Scientist: The surface our nanobody covers combines a helix face, neighbouring loops and the chain ends of its target, a divalent cation tolerance protein from Parvularculaceae.

Target sequence: MTSIIFLYATAPDFETARKIAAALVEKKFAACVNILGGSTSIYRWRGAVETAEEITFIVKTHEGAASSARDLILRLHPYETPCVAALRVDPGASNAAFLDWIRAESGGAPGP

Starting nanobody: EVQLVESGGGLVQAGGSLRLSCVASGITIKDDPNAWYRQPPGNERDWVATIFEESTHYADSVKGRFTVSRDNAKNTLYLQMNSLEPEDTATYYCWDNDYQIWGQGTLVTVSS

Co-folded model of the target and the binder:
């Protein structure tokens, strides 16, 4: 059974996150994308601690589409090294019907 | 008419190799995400490999043994399968993400 992947990602603003999310869903690389509104990022960059306002979004997909989803995010993202990290979803602790829905709505739906 | 047609399946001994082909007609696949899936007898269709642009990705169970490639001049997707094991026995399907279509499948049987 194809594993479910959530891609955790950030964007500099809502418009960027929205454009990426729309492209992912239109290409059927993801079943849905949750855009979580604003987040404050505190991070080290070139020896200094910096603060930025960002938009976090979560891409709900499966292993067959996840690399394509990542590559599309990278292509559309304005940063050279954007935050895009894959998280495997534990099927035993998850709602199976929801995971099945993700498979069905992300290209390459499970066959009979 | 838009279709994908797989060929190259058959009976092969464990440790052997096969090359599957998937010829697309009515569409051009060169810019699309394309994938191979397989359905073992009595089981769900599982993801095997994806090619999108120049990037290839593989399920853990086939890494190092299978190679996906595409010949854009022939509008054909390939799957090179080496070091085959009985667990690789399945009907293999090709997939085009942009058109959301499957081929009819080609049966691969790997005997001990």
């Amino acid at each position: 059974m194809t594993s479910i992947i959530f891609l955790y990602a950030t964007a500099p603003d809502f418009e960027t996150a929205r454009k990426i999310a729309a492209a992912l869903v239109e290409k059927k690389f993801a079943a849905c994308v949750n855009i979580l509104g604003g987040s404050t990022s505190i991070y080290r960059w070139r020896g200094a601690v910096e603060t930025a306002e960002e938009i976090t979004f979560i891409v709900k997909t499966h292993e067959g589409a996840a690399s394509s989803a990542r590559d599309l995010i990278l292509r559309l993202h304005p940063y050279e090294t954007p935050c895009v990290a894959a998280l495997r979803v534990d099927p035993g602790a998850s709602n199976a019907a929801f995971l099945d829905w993700i498979r069905a709505e992300s290209g390459g739906a499970p066959g009979p | 008419e838009v279709q994908l047609v797989e060929s190259g399946g058959g009976l092969v001994q464990a440790g052997g190799s096969l090359r599957l082909s998937c010829v697309a007609s009515g569409i051009t696949i060169k810019d699309d995400p394309n994938a191979w899936y397989r359905q073992p007898p009595g089981n769900e269709r599982d993801w095997v490999a994806t090619i999108f642009e120049e990037s290839t990705h593989y399920a853990d169970s086939v890494k190092g043994r299978f190679t996906v490639s595409r010949d854009n001049a022939k509008n054909t997707l390939y799957l090179q399968m080496n070091s085959l094991e009985p667990e690789d026995t399945a009907t293999y399907y090709c997939w085009d993400n942009d058109y959301q279509i499957w081929g009819q499948g080609t049966l691969v049987t790997v005997s001990s």

Colleague: The structures and outcomes we discuss are all computed, with nothing measured. Numbering runs sequentially along each chain, without an antibody scheme. At the start, CDR1 meets the target's F29, CDR2 lies along its helix from S67 to R75, and CDR3 reaches its K27 and K28.

Scientist: What does the mutation P33L do in CDR1?

Colleague: Predicted binding is much stronger, making this candidate the running best. Proline rests against the target's F29, while leucine also reaches A65, probably filling that nonpolar spot better. Other contacts shift too: the binder's N97 leaves F29, and its D31 gains a backbone hydrogen bond to the target's K27.

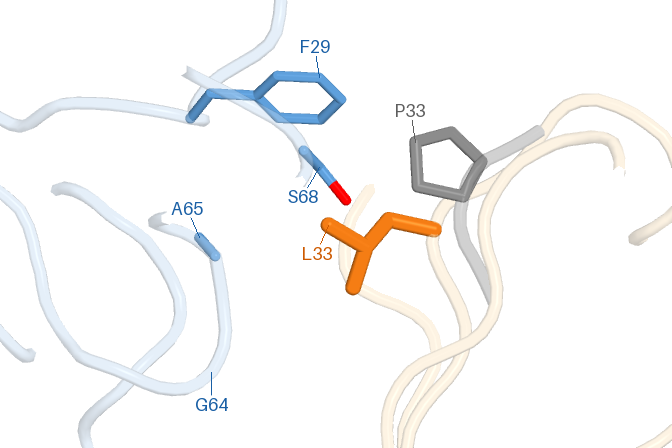
P33L near the target's F29, A65 and S68, with the old side chain gray, the new one orange and target residues blue. Dashes in these pictures mark polar contacts in a single prediction; a bond that most other predictions lack is treated as absent in the text.

Scientist: With L33 in place, what about D98G in CDR3?

Colleague: Predicted affinity decreases. Glycine keeps a backbone hydrogen bond to the target's K28 but gives up the aspartate's salt bridge with K27. New hydrogen bonds elsewhere apparently cannot replace that charge pair.

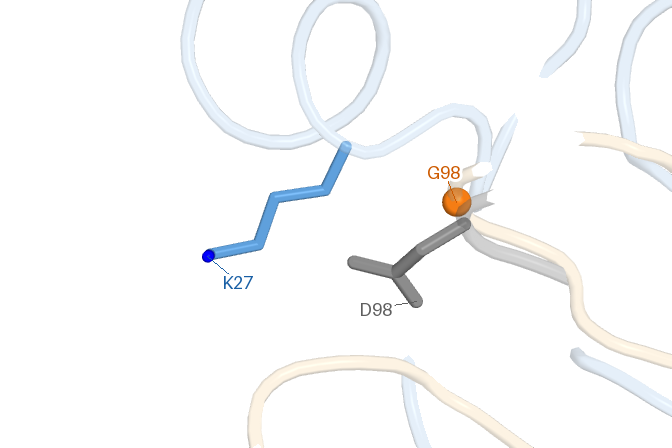
D98G beside the target's K27.

Scientist: And next door, N97T?

Colleague: The modelled interface deteriorates. Asparagine hydrogen-bonds to the backbone of the target's K28, whereas threonine only grazes that area, perhaps lacking the reach. The binder's D98 loses its bond to K28 as well.

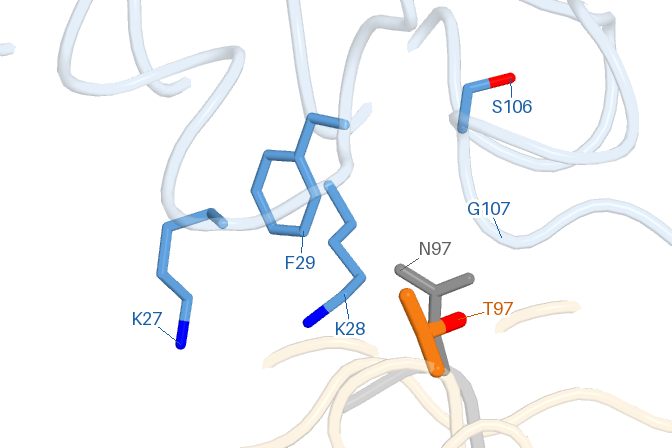
N97T with the target's K27, K28 and G107.

Scientist: How does H57M fare in CDR2?

Colleague: It is expected to be a much weaker binder. Histidine lies against the target's S67, but with methionine no reliable docking emerges. A largely nonpolar side chain may suit this polar site poorly.

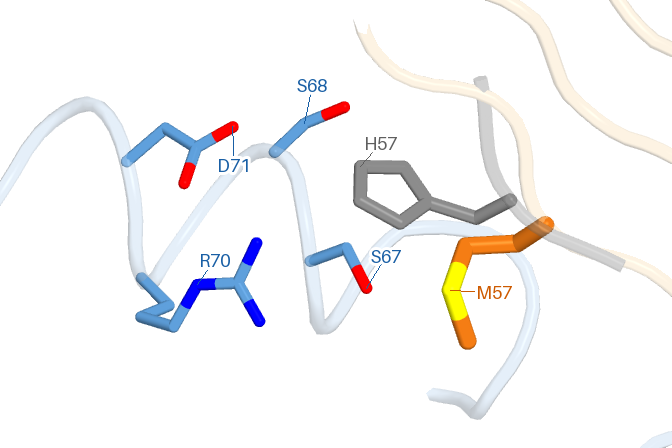
H57M near the target's S67 and D71.

Scientist: What happens with F52L, also in CDR2?

Colleague: That is predicted to diminish binding sharply. The phenyl ring lies against the target's K27, F29 and S68, and with leucine the binder's placement becomes uncertain. I suspect the site needs a broad aromatic face.

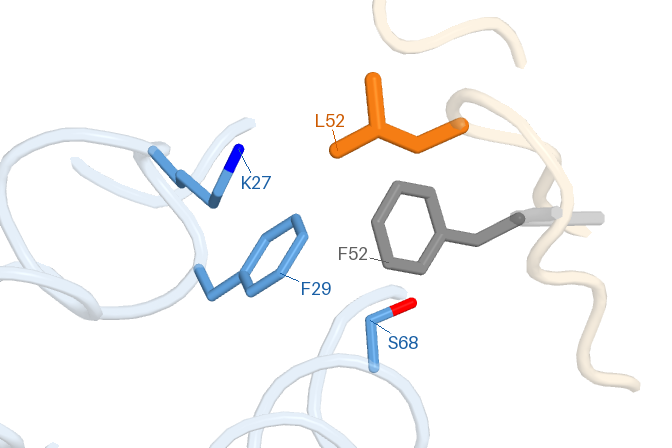
F52L with the target's K27, F29 and S68.

Scientist: And T50F, earlier in that loop?

Colleague: Predicted affinity decreases greatly. Threonine hydrogen-bonds to the backbone of the target's G64. Phenylalanine has no hydroxyl and may crowd that loop, though the modelled complex is too uncertain to show it.

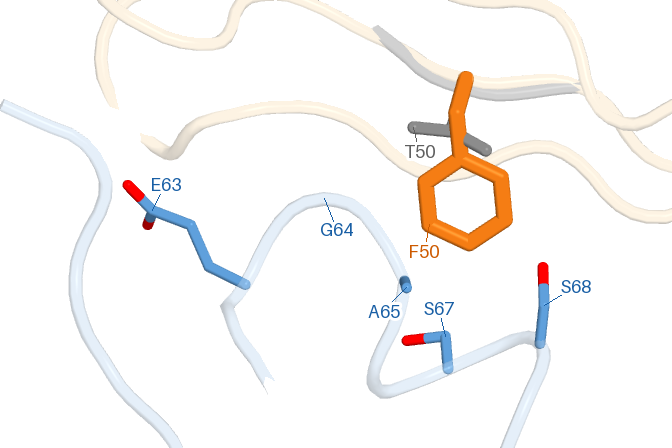
T50F laid onto the earlier design's pose, near the target's E63, G64 and A65.

Scientist: Back in CDR3, what does D98L give?

Colleague: Much weaker predicted binding. Leucine merely brushes the target's E26 and K28, losing both the K27 salt bridge and the K28 backbone bond. Glycine keeps the latter, which may explain its smaller penalty.

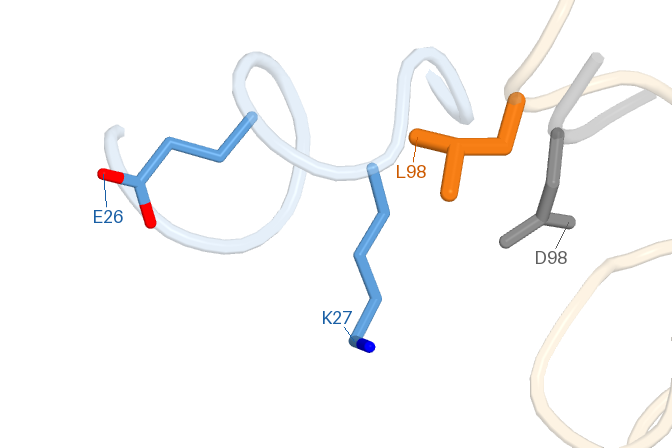
D98L beside the target's E26 and K27.

Scientist: What about Q100D, further along CDR3?

Colleague: The modelled interface deteriorates badly. Glutamine rests against the target's K28, while the aspartate candidate finds no dependable position. An acid near a lysine sounds attractive, so the contacts don't explain this, though the shorter reach might matter.

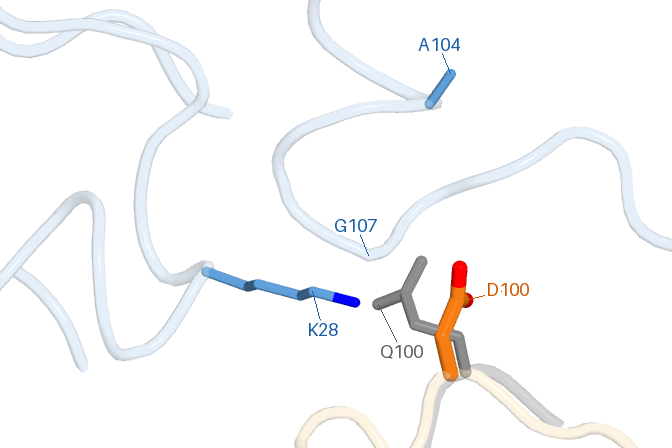
Q100D near the target's K28, A104 and G107.

Scientist: How does F52W compare with the running best?

Colleague: Predicted affinity increases, and this becomes the running best. Tryptophan leaves the target's K27, keeps F29 and S68, and extends to D71, L72 and R75. Its larger ring system seems to span the gap from loop to helix.

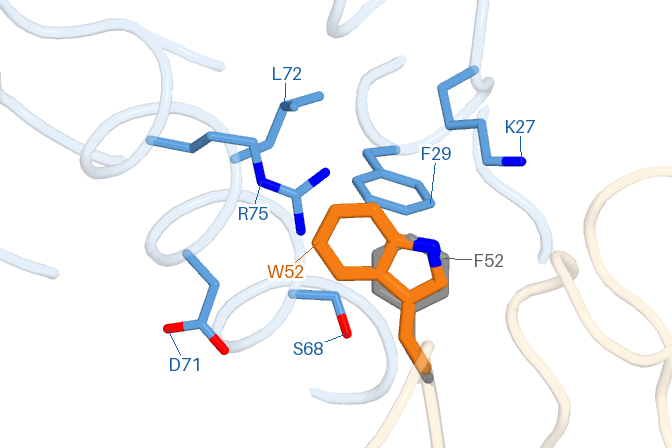
F52W with the target's F29, S68, D71, L72 and R75.

Scientist: Carrying L33 and W52, what does N97P do?

Colleague: Predicted binding is far weaker. Proline touches the target's G107 but cannot donate the hydrogen bond to K28. The binder's D98 also loses its salt bridge and Q100 its contact, suggesting that the rigid ring distorts CDR3.

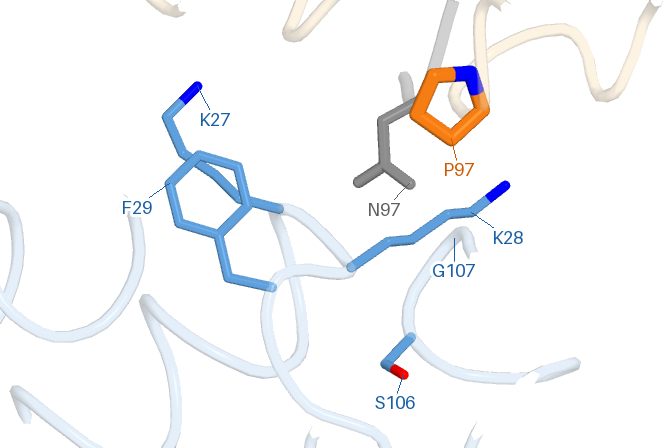
N97P near the target's K27, K28 and G107.

Scientist: And S55R in CDR2?

Colleague: Predicted binding is essentially unchanged, so serine stays. It hardly reaches the target's D71, whereas arginine forms a salt bridge there. The binder's W52 loses its own contact with D71, so gain and loss may cancel.

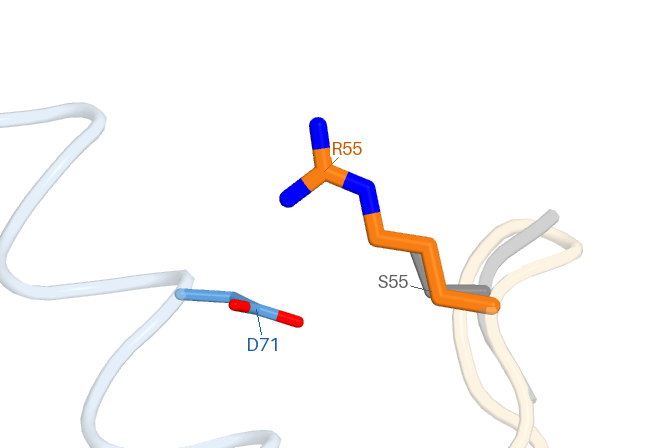
S55R beside the target's D71.

Scientist: What about D31F and L33K together in CDR1?

Colleague: The pair is predicted to diminish binding. F31 makes no lasting contact, losing D31's backbone bond to the target's K27. K33 keeps the target's F29 but trades A65 for S68, bringing charge to a nonpolar spot. The K27 salt bridge also passes from the binder's D98 to its D32. Neither mutation can be blamed separately.

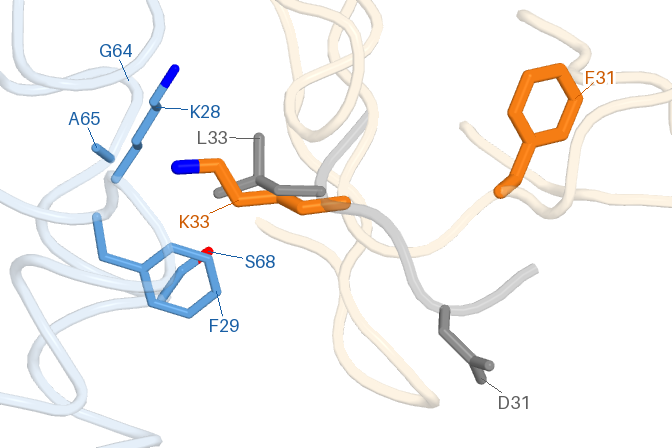
L33K and D31F, with the target's F29, A65 and S68.

Scientist: And L33F with N97Q?

Colleague: This candidate is expected to be a weaker binder. Locally it looks richer: F33 adds the target's S68 to F29 and A65, and Q97 bonds to the backbones of both K27 and K28. But the binder's D31, E44 and W52 lose contacts, so the added bulk may displace other parts of the interface.

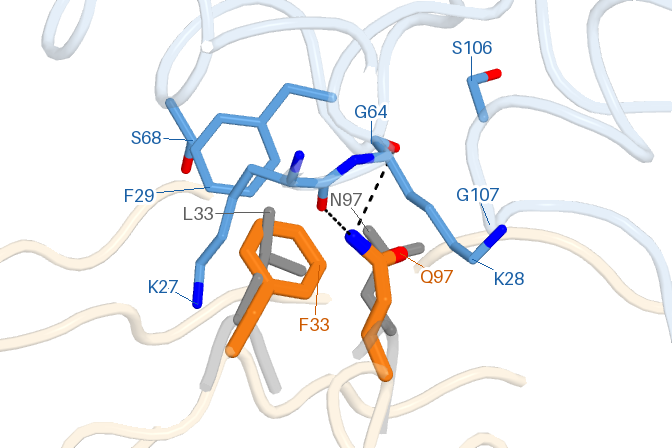
N97Q and L33F among the target's K27, K28, F29 and S68.

Scientist: What does N97L do alone?

Colleague: Predicted affinity decreases. Leucine leans on the target's K28 and G107 but cannot make asparagine's hydrogen bond to the backbone. Nonpolar contact seems a poor substitute here.

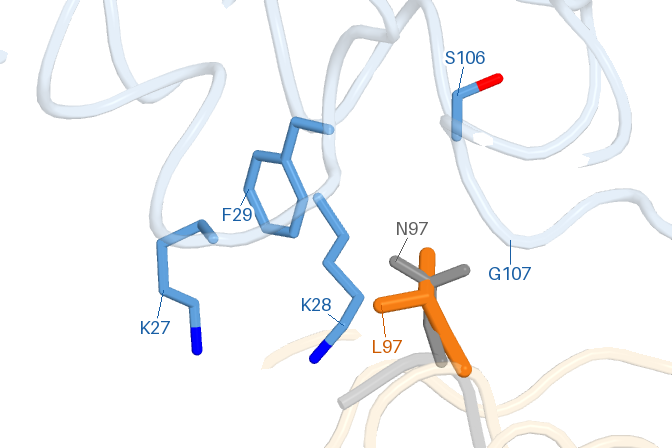
N97L near the target's K28 and G107.

Scientist: How about W52Y in CDR2?

Colleague: The modelled interface deteriorates. Tyrosine falls back to the target's K27, F29 and S68, giving up D71, L72 and R75. Its hydroxyl apparently cannot stand in for tryptophan's second ring.

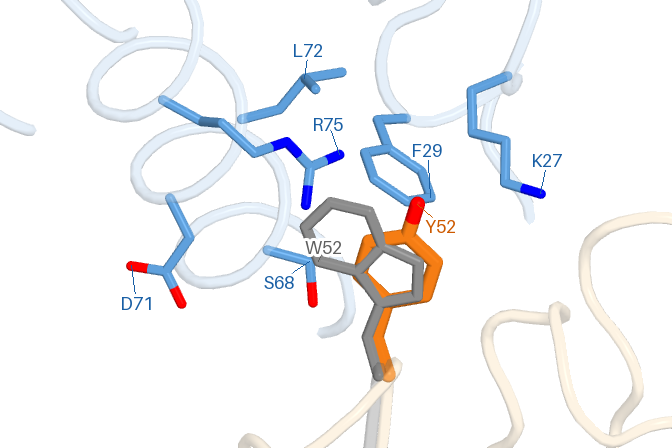
W52Y with the target's K27, F29, S68, D71, L72 and R75.

Scientist: And L33M combined with N97D?

Colleague: Predicted binding is much weaker. No trustworthy arrangement replaces the one in which L33 meets the target's F29 and A65 and N97 bonds to its K28. Aspartate lacks asparagine's side-chain hydrogen-bond donor, which could matter, but the two effects cannot be separated.

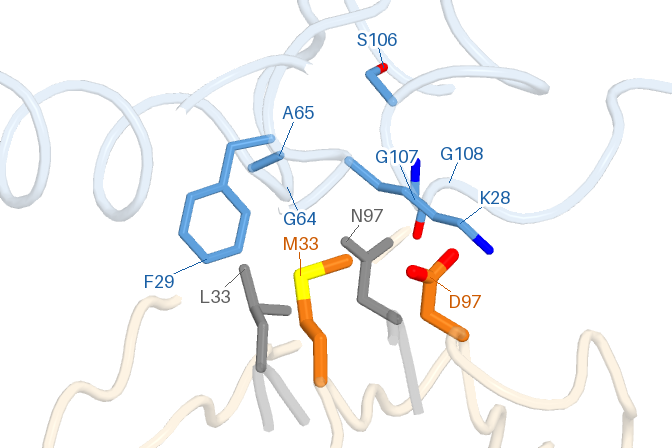
L33M and N97D near the target's K28, F29 and A65.

Scientist: What about S55T with H57D in CDR2?

Colleague: Together they are predicted to boost binding, giving a new running best. Where serine only skims the target's D71, T55 hydrogen-bonds to it and also nestles against S67. D57 keeps histidine's contact with S67 and adds a hydrogen bond. Short polar side chains seem to suit this helix face, though the credit belongs to the pair.

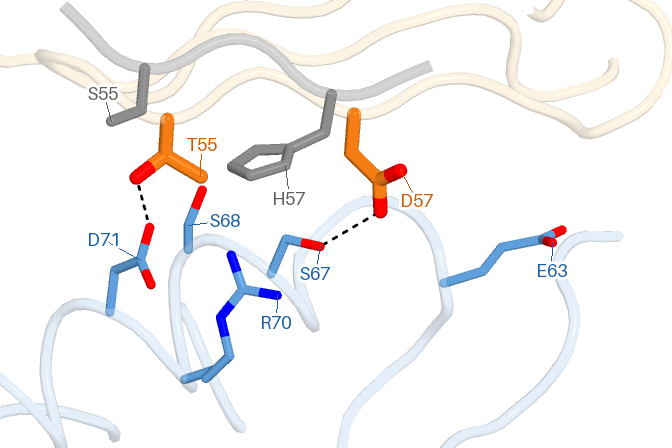
H57D and S55T with the target's S67 and D71.

Scientist: On that background, what does W52F do?

Colleague: Predicted affinity decreases. Phenylalanine returns to the target's K27, F29 and S68 and loses D71, L72 and R75. Tryptophan's reach appears to matter even with its new neighbours.

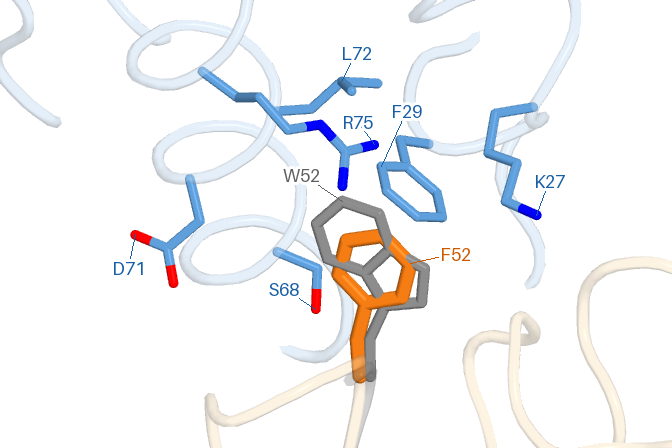
W52F with the target's K27, F29, S68, D71, L72 and R75.

Scientist: And T55R in CDR2 with Q100L in CDR3?

Colleague: That candidate is expected to be a weaker binder. L100 touches the target's K28 just as glutamine does. R55 forms a salt bridge with the target's D71 but leaves S67 and sits near the like-charged R75, while the binder's W52 loses D71 and R75. Repulsion and crowding are plausible, though Q100L may contribute.

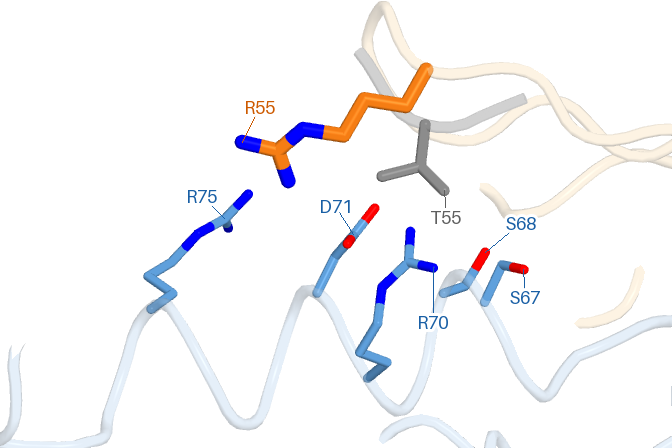
T55R near the target's S67, D71 and R75.

Scientist: Which design comes out best overall?

Colleague: The one carrying P33L, F52W, S55T and H57D. Its predicted binding is much stronger than the starting nanobody's, and its interface is modelled with confidence.

Final nanobody: EVQLVESGGGLVQAGGSLRLSCVASGITIKDDLNAWYRQPPGNERDWVATIWEETTDYADSVKGRFTVSRDNAKNTLYLQMNSLEPEDTATYYCWDNDYQIWGQGTLVTVSS

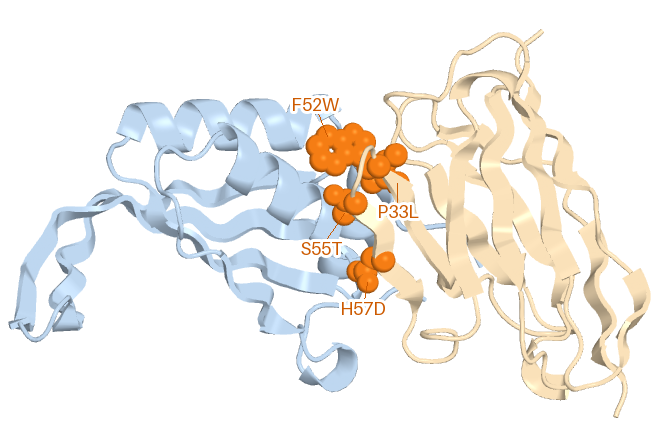
The final complex, with the target pale blue, the binder pale orange and side chains that differ from the start as orange spheres.

Scientist: So what does this target want from a binder?

Colleague: The predictions favor a nonpolar centre with well-placed polar groups around it. At the centre, the binder's L33 covers the target's F29 and A65, and W52 spans from F29 to the helix. In CDR2, they favor small hydrogen-bonding side chains: T50 for the target's G64 backbone, and T55 with D57 for its D71 and S67. In CDR3, they favor an acid at 98 for the target's K27, with asparagine at 97 and glutamine at 100 against its K28.

They argue against smaller side chains at 52, nonpolar replacements at 50, 57, 97 or 98, proline or threonine at 97, and aspartate at 100. Arginine at 55 brings no predicted gain, a reminder that a new contact has to be weighed against those it displaces.